User: What chemical problem does this site pose for a binder?

Advisor: It is a helical stretch of a glycosyltransferase 2-like domain-containing protein from Bacteroidota, where greasy side chains lie among lysines and arginines. A partner has to cover the hydrocarbon while accommodating those positive charges. The structures and outcomes here are all computed, so experiments might show something different.

User: Here is the target: MEPLVSIIVPCHNSAKFITATLNSVIAQNYTSWELIIIDDKSSDDTCTIVEKFANQHNNIQLIRLPENKGVSHARNLGMAKAGGKYIAFLDSDDIWLENKLGRQVAYMEKEMLSLTFCAYNRINEDGDIISGVIPAPFHVSYTQLLSHNVIIFSTSMMLKSTIGDLQFSKAGHEDWIFFLQLLKKCKLGYGINEPLALYRIRKHSQSSNKMKAIVKTWKIFRESEKLGLVKSVYHFSNYAVLTVLKRLR

And the starting 91-residue minibinder: SEEARRIKEENLRRQREYMRLMRKVFRERGWEGKRIIIRHMGEAFTVSTDEFMEAMEELYEMARAGDAEAAIGMTSVFRTFYERVLAAEPA

Predicted starting complex, target first:
Amino acid sequence: MEPLVSIIVPCHNSAKFITATLNSVIAQNYTSWELIIIDDKSSDDTCTIVEKFANQHNNIQLIRLPENKGVSHARNLGMAKAGGKYIAFLDSDDIWLENKLGRQVAYMEKEMLSLTFCAYNRINEDGDIISGVIPAPFHVSYTQLLSHNVIIFSTSMMLKSTIGDLQFSKAGHEDWIFFLQLLKKCKLGYGINEPLALYRIRKHSQSSNKMKAIVKTWKIFRESEKLGLVKSVYHFSNYAVLTVLKRLR
Amino acid sequence: SEEARRIKEENLRRQREYMRLMRKVFRERGWEGKRIIIRHMGEAFTVSTDEFMEAMEELYEMARAGDAEAAIGMTSVFRTFYERVLAAEPA
Repeated sequence: MEPLVSIIVPCHNSAKFITATLNSVIAQNYTSWELIIIDDKSSDDTCTIVEKFANQHNNIQLIRLPENKGVSHARNLGMAKAGGKYIAFLDSDDIWLENKLGRQVAYMEKEMLSLTFCAYNRINEDGDIISGVIPAPFHVSYTQLLSHNVIIFSTSMMLKSTIGDLQFSKAGHEDWIFFLQLLKKCKLGYGINEPLALYRIRKHSQSSNKMKAIVKTWKIFRESEKLGLVKSVYHFSNYAVLTVLKRLR
Repeated sequence: SEEARRIKEENLRRQREYMRLMRKVFRERGWEGKRIIIRHMGEAFTVSTDEFMEAMEELYEMARAGDAEAAIGMTSVFRTFYERVLAAEPA
């Protein structure tokens, strides 16, 4: 029997993009999935749109929060509801290519892996591809991820039993901190260097504020990861330099 | 504390000095207003020197707004940038 994948989609005022995102899940050639959509108190048509999908598909459920509690809370609630062997995260404005789930499940089953991620392209708000392929390295360790965050949320798939009781924090860089903690448990994440996801770039997205988050990253190393000064200087300077140069090219 | 303030001020001074040194390199090599190739972690980046220095000023302002620990961390970033600039190539 094909293993179940629990797909977790946090959303808040996502009406413009959520239909394309959900259609990309329905279009997957791998069909053993459940879709858990956590609405973080949207005020637009998001819930109306999602309810139509949930009414048409018995493996899609919408959970509406009574107040806005942020993306980490929504993700943690989705993980708590998940019944699948694998967890896959998907932002409400991103798109999966039709073979994303099938390719990652096959790889993780064959090699008995705990964490995979894939290459992707960037798209604009209209859905046009605006980048070449952003590659996925063959693998990444905790130490490598400290210097270069190569895993984006919508490219990931992970073994639920390996996640255990890990939670997303409310601090900035919540996905990066989460994958750092996961890598302490499973040692390596494994990349599929094929573009299996489309990452949407928005004017005020969290990724567009990466420069402002650099100082917070130092505190992550020193306070959250409790790295000594020498290791902190090494990883932080590599990370910050890479972040700035990527913005400038 | 007074100790933390002194540490922060010294680190900010070093960051300003790294910025002056990078501007000096750009001037001496004729790269002002030009594009250069900076290599970092096995990857090459073609960047405008004007935009590069604007980014350095943004980093400095972030360190100035933070505490002494943040200033220490940011000084290491400026030192690394200076090392990369010294090894840079014209585009």

How do they meet?

Advisor: Two binder strands lie against target Asn238 through Arg249, helix 2 reaches Met211 and Leu248, and helix 3 runs from Trp218 to Leu245. Throughout, residues numbered above 91 are the target's, and the rest are the binder's.

User: If the binder carries Gly66→Glu and Ala70→Phe, does its binding get stronger?

Advisor: Yes, it is predicted to get stronger. Loop residue Gly66 has no steady contact, whereas glutamate rests on Val215. In helix 3, Ala70 only grazes Val215 and Trp218, while phenylalanine lies against both and Phe236. Ser76 gains a hydrogen bond to Ser237, although Asp67 loses its salt bridge to Lys219 and Glu69 its hydrogen bonds to Trp218. Covering hydrophobic surface plausibly outweighs those losses, but the mutations share the credit. This mutant becomes the running best.

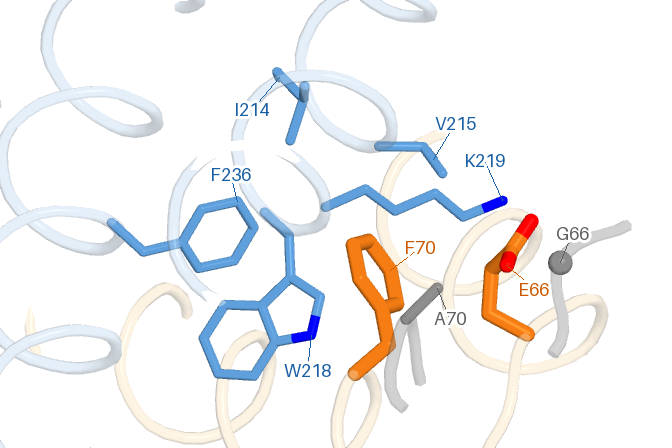
Gly66→Glu and Ala70→Phe near Val215, Trp218 and Phe236, with old side chains gray, new ones orange and target residues blue. Each close-up shows one of several predicted models, with close polar atoms joined by dashes; the description keeps to bonds found in a majority of the models.

User: Do Phe52→Met and Glu58→Lys give the target a stronger partner than the running best?

Advisor: No, an equivalent one in the predictions. Both sit in helix 2. Methionine keeps phenylalanine's contact with Leu248. Glu58 leans on Met211, whereas lysine brings a positive charge near Arg247, apparently at little cost. Neither is carried forward.

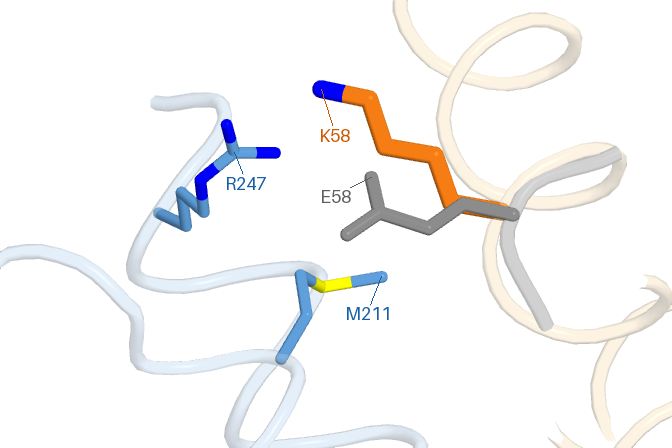
Glu58→Lys beside Met211 and Arg247.

User: Do Phe70→Tyr and Val77→Lys push affinity up or down?

Advisor: Predicted affinity goes far down. Phe70 covers Val215, Trp218 and Phe236, and helix 3's Val77 meets Phe236, Ser237 and Ala240. The mutant has no reliable placement, so its contacts cannot be read. Burying a charge or hydroxyl in this greasy patch could be costly, but neither mutation is isolated.

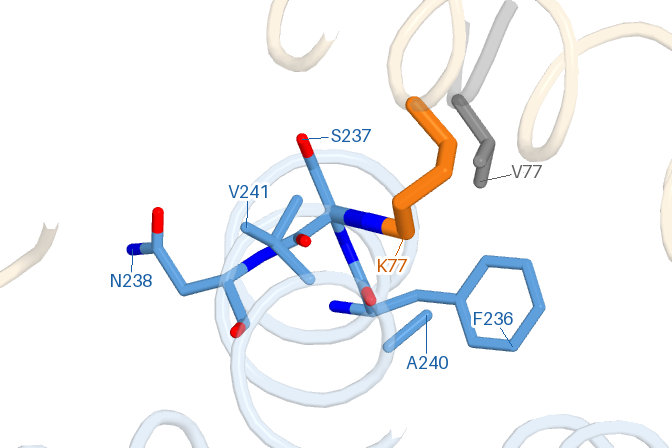
Val77→Lys with Phe236, Ser237 and Ala240.

User: Would Glu58→Lys with Gly73→Asn strengthen the grip?

Advisor: No, the modelled grip weakens. Lys58 retains only a faint touch on Met211. Gly73, in helix 3, skims Trp218, Val233, Phe236 and Ser237, while asparagine presses on Trp218 and Val233. Since Lys58 is tolerated in another pairing, I suspect the polar amide suits these hydrophobic neighbors poorly.

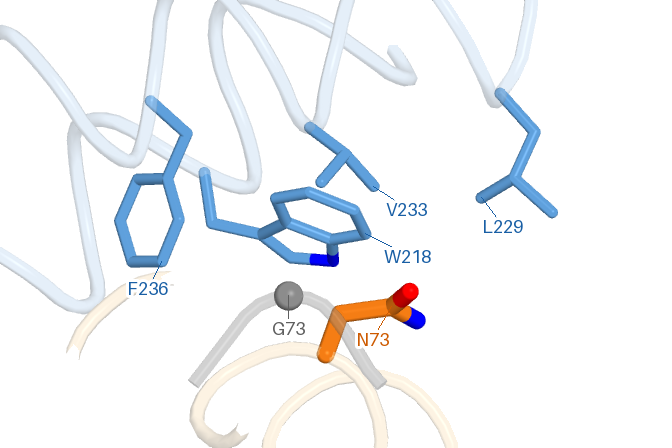
Gly73→Asn among Trp218, Val233 and Phe236.

User: Does binding get worse or better with Glu69→Asp and Thr80→Ala?

Advisor: Most likely neither, by the predictions. In helix 3, the shorter aspartate keeps the Arg222 salt bridge and adds a hydrogen bond and packing with Trp218. Alanine gives up most of threonine's contact with Val241. Gain and loss may cancel, and the running best stands.

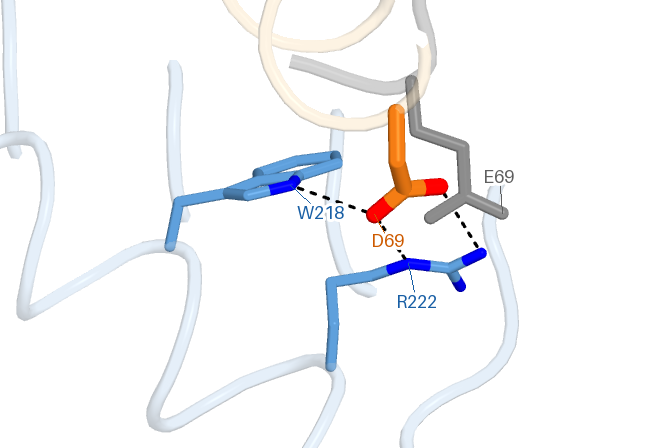
Glu69→Asp beside Trp218 and Arg222.

User: In short, what is the expected effect of Glu43→Arg and Ala55→Lys?

Advisor: They are expected to have essentially no effect. On strand 2, arginine replaces a salt bridge to Arg249 with like charge near Lys246 and Arg249. In helix 2, lysine extends alanine's Leu248 contact to Met211 and Val244, presumably through its hydrocarbon stem.

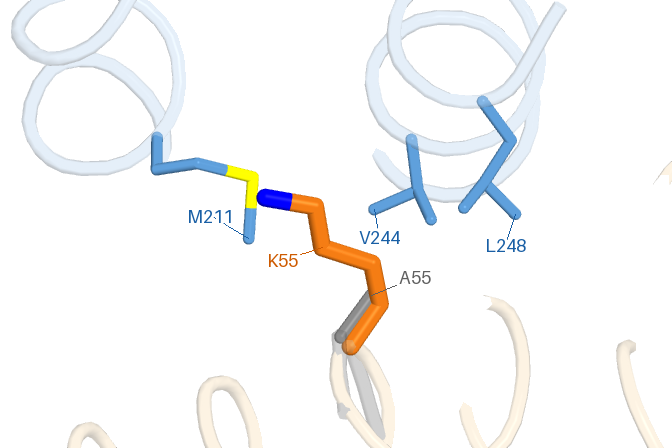
Ala55→Lys with Met211, Val244 and Leu248.

User: If the binder carries Glu43→Ala and Phe52→Gly, does it bind more strongly?

Advisor: No, predicted binding stays about the same. The Arg249 salt bridge disappears, and glycine hardly reaches Leu248, where the ring rested. Neither contact seems essential.

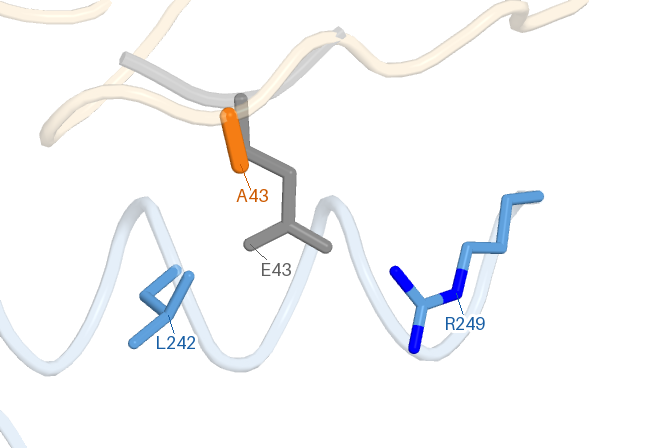
Glu43→Ala near Leu242 and Arg249.

User: Do Phe45→Ile and Phe52→Lys make a stronger partner?

Advisor: No, the computed partner is equivalent. Phe45, on strand 2, spans Leu242, Leu245, Lys246 and Arg249. Isoleucine keeps only Leu245 and Arg249, while Lys52 still lies on Leu248. A smaller hydrophobic group apparently suffices at 45.

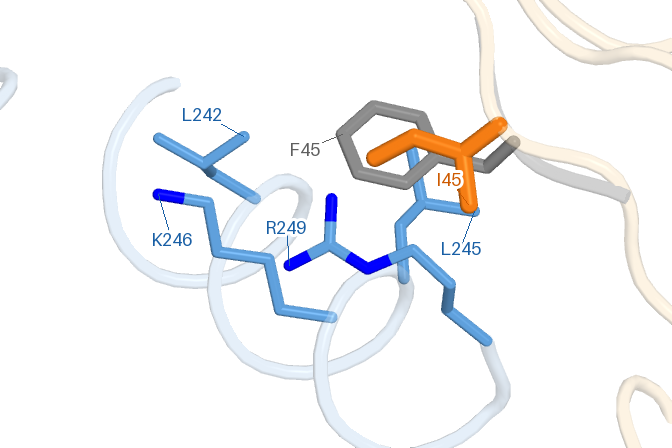
Phe45→Ile with Leu242, Leu245, Lys246 and Arg249.

User: Which way do Val47→Leu and Val77→Thr push affinity?

Advisor: Neither direction, the predictions suggest. Leucine on strand 2 preserves the Leu248 contact. Threonine trades valine's packing on Phe236, Ser237 and Ala240 for a backbone hydrogen bond with Ser237, and Met74 now meets Phe236. Position 77 seems to accept some polarity in a valine-sized residue.

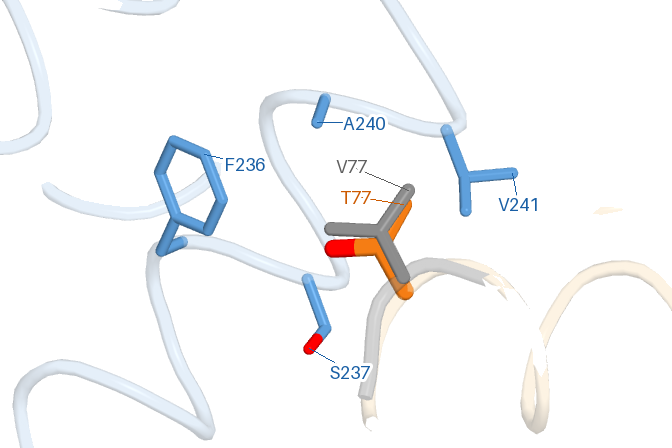
Val77→Thr near Phe236, Ser237 and Ala240.

User: Would Glu43→Arg with Ser76→Arg tighten the hold?

Advisor: No, modelled binding stays roughly where it was. Arg43 again faces positive Lys246 and Arg249. In helix 3, Arg76 lies on Val233 in place of serine's hydrogen bond to Ser237. Thr80 now bonds to Ser237, which may compensate.

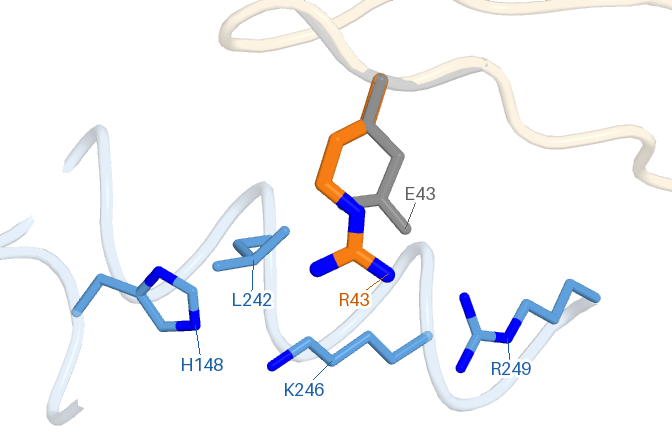
Glu43→Arg near Lys246 and Arg249.

User: Is binding worse or better with His40→Phe and Phe45→Tyr?

Advisor: Most likely neither, as computed. On strand 1, phenylalanine loses histidine's hydrogen bond to the Asn238 backbone but still covers Asn238, Val241, Leu242 and Leu245. Tyr45 keeps phenylalanine's neighbors except Leu242, which Met41 picks up, and the Glu43 salt bridge goes. Preserved hydrophobic cover may be what matters.

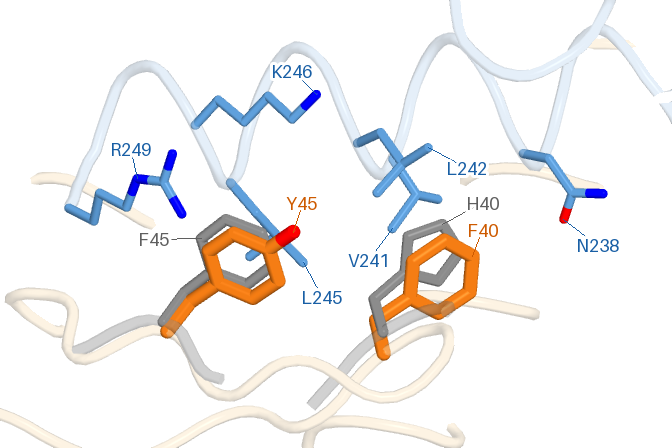
His40→Phe and Phe45→Tyr along Asn238, Val241, Leu242, Leu245, Lys246 and Arg249.

User: What is the expected effect of Phe45→Asp and Ser76→Leu?

Advisor: They are expected to diminish binding greatly. The binder shifts, with Asp45 leaving the Leu242 and Leu245 patch for Ser207. Leu76 finds no steady partner in place of Ser237, and His40 loses Leu245 and its Asn238 hydrogen bond. Because isoleucine and tyrosine are tolerated at 45, and arginine at 76, a carboxylate against leucines is my main suspect, though unproven.

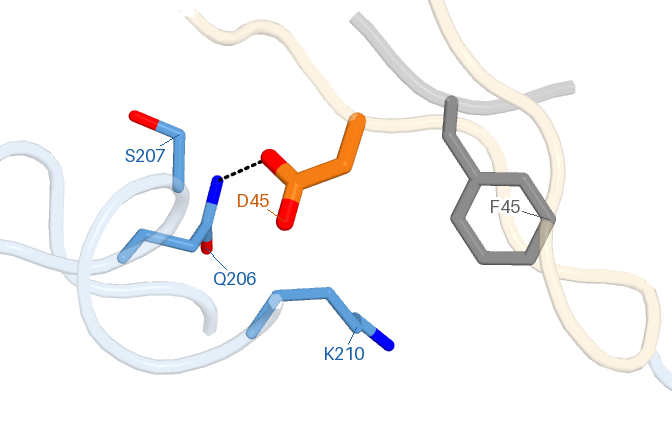
Phe45→Asp near Gln206, Ser207 and Lys210, with the old binder laid onto the new pose.

User: With His40→Phe and Phe81→Leu, does binding get stronger?

Advisor: No, it is predicted to stay about level. Phe40 again keeps histidine's packing without its hydrogen bond. In helix 3, Leu81 retains Val241 but loses the ring's reach to Val244 and Leu245. The contacts don't explain why that costs so little.

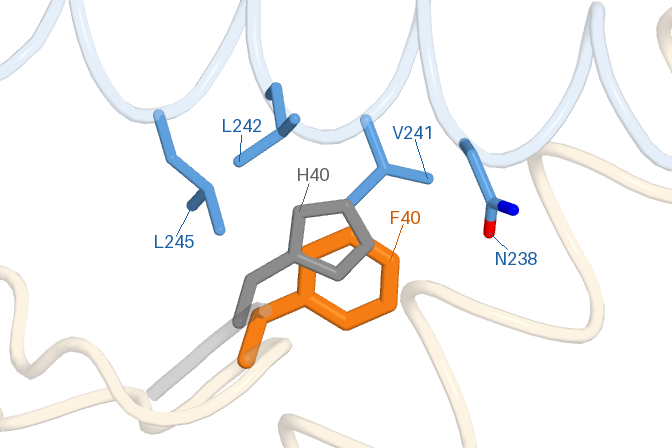
His40→Phe with Asn238, Val241, Leu242 and Leu245.

User: Do Gly73→Ala and Thr80→Ile give the target a stronger partner?

Advisor: Yes, a stronger one in the predictions. Alanine's methyl settles against Trp218 and Phe236, which glycine only skims, and alanine also generally stabilizes helices. Isoleucine keeps the Val241 contact with a wholly nonpolar side chain. Glu69 gains Leu229, while His40 loses its Asn238 hydrogen bond. A snugger hydrophobic fit is plausible, with either mutation or both responsible. This mutant is the new running best, retaining Glu66 and Phe70.

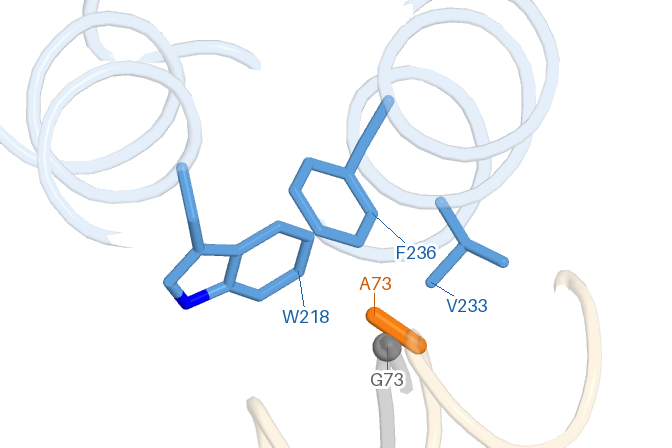
Gly73→Ala beside Trp218, Val233 and Phe236.

User: Do Phe70→Arg and Ala73→Phe move affinity up or down?

Advisor: Sharply down, as modelled. Arginine stays on Val215 and Trp218 but loses Phe236. Phe73 reaches the same rings as alanine with far more bulk, and Glu66 loses the salt bridge it makes to Lys219 in the running best. Charge in a greasy patch, crowding, or both could be responsible.

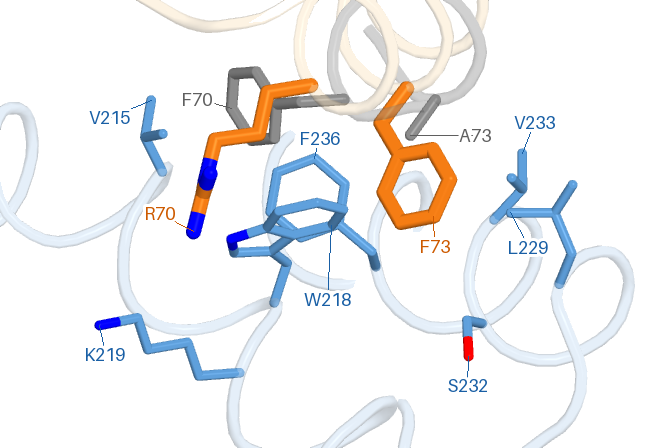
Phe70→Arg and Ala73→Phe among Val215, Trp218, Val233 and Phe236.

User: Would Phe52→Ala with Ala73→Leu strengthen the grip?

Advisor: No, the predicted grip weakens. Ala52 largely lets go of Leu248, but even glycine is tolerated there earlier, which points toward Leu73. It adds Val233 and Ser237 to alanine's contacts, yet Phe70 and Val77 both lose Phe236. The larger side chain may wedge its neighbors away.

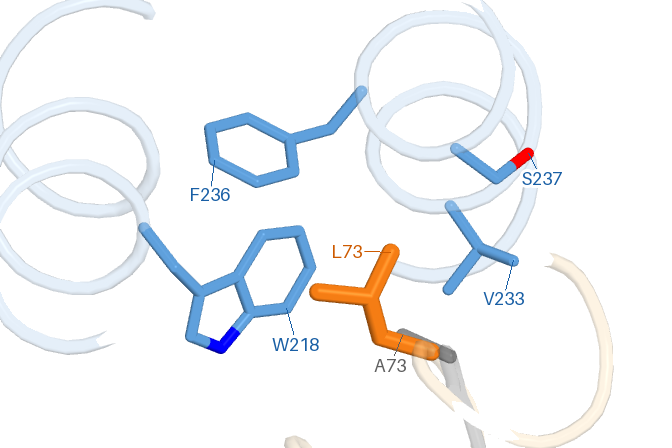
Ala73→Leu with Trp218, Val233, Phe236 and Ser237.

User: Does binding get worse or better with His40→Leu and Phe70→Trp?

Advisor: Worse, most likely, according to the predictions. Leu40 keeps histidine's contacts with Val241, Leu242 and Leu245. Trp70 adds Ile214 to phenylalanine's partners, but Met62 and Glu66 lose Val215, and the Lys219 salt bridge breaks. The larger ring may displace them, though a cost from Leu40 cannot be excluded.

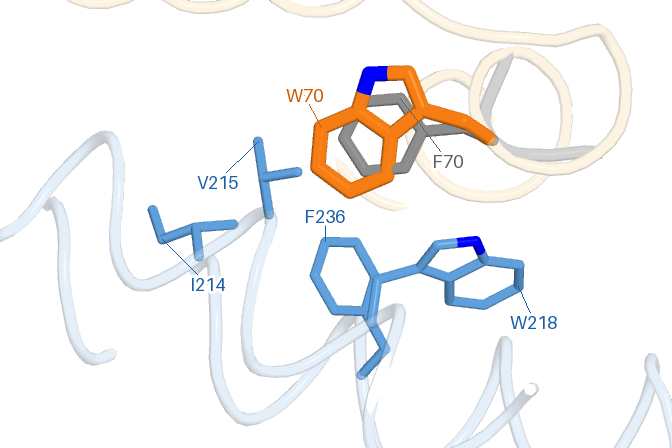
Phe70→Trp with Ile214, Val215, Trp218 and Phe236.

User: Which design comes out best overall?

Advisor: The one carrying Gly66→Glu, Ala70→Phe, Gly73→Ala and Thr80→Ile, predicted to bind better than the start and with a confidently modelled interface: SEEARRIKEENLRRQREYMRLMRKVFRERGWEGKRIIIRHMGEAFTVSTDEFMEAMEELYEMARAEDAEFAIAMTSVFRIFYERVLAAEPA

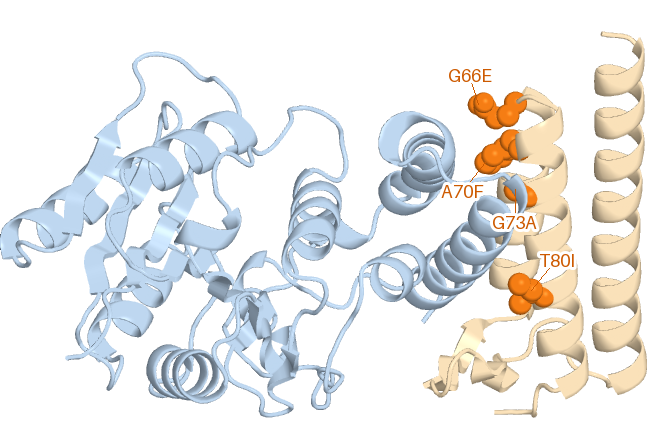
The final complex, with the target pale blue, the binder pale orange and side chains that differ from the start as orange spheres.

User: So what does this target want from a binder?

Advisor: The predictions favor closely fitted hydrophobic cover, with the caveat that every mutation is judged in a pair. Against Val215, Trp218 and Phe236, they favor phenylalanine at 70 with a small alanine at 73. A compact, uncharged residue suits 77, and isoleucine at 80 suits Val241. Along Val241 to Leu245, they favor rings or hydrophobic chains at 40, 45 and 81.

At the rim, Glu66 and an acid at 69 pair with Lys219 and Arg222, while 43, 52, 55 and 58 appear forgiving, even of positive charge. The predictions argue against anything larger than alanine at 73, tyrosine, arginine or tryptophan at 70, lysine at 77, and aspartate at 45, especially alongside leucine at 76.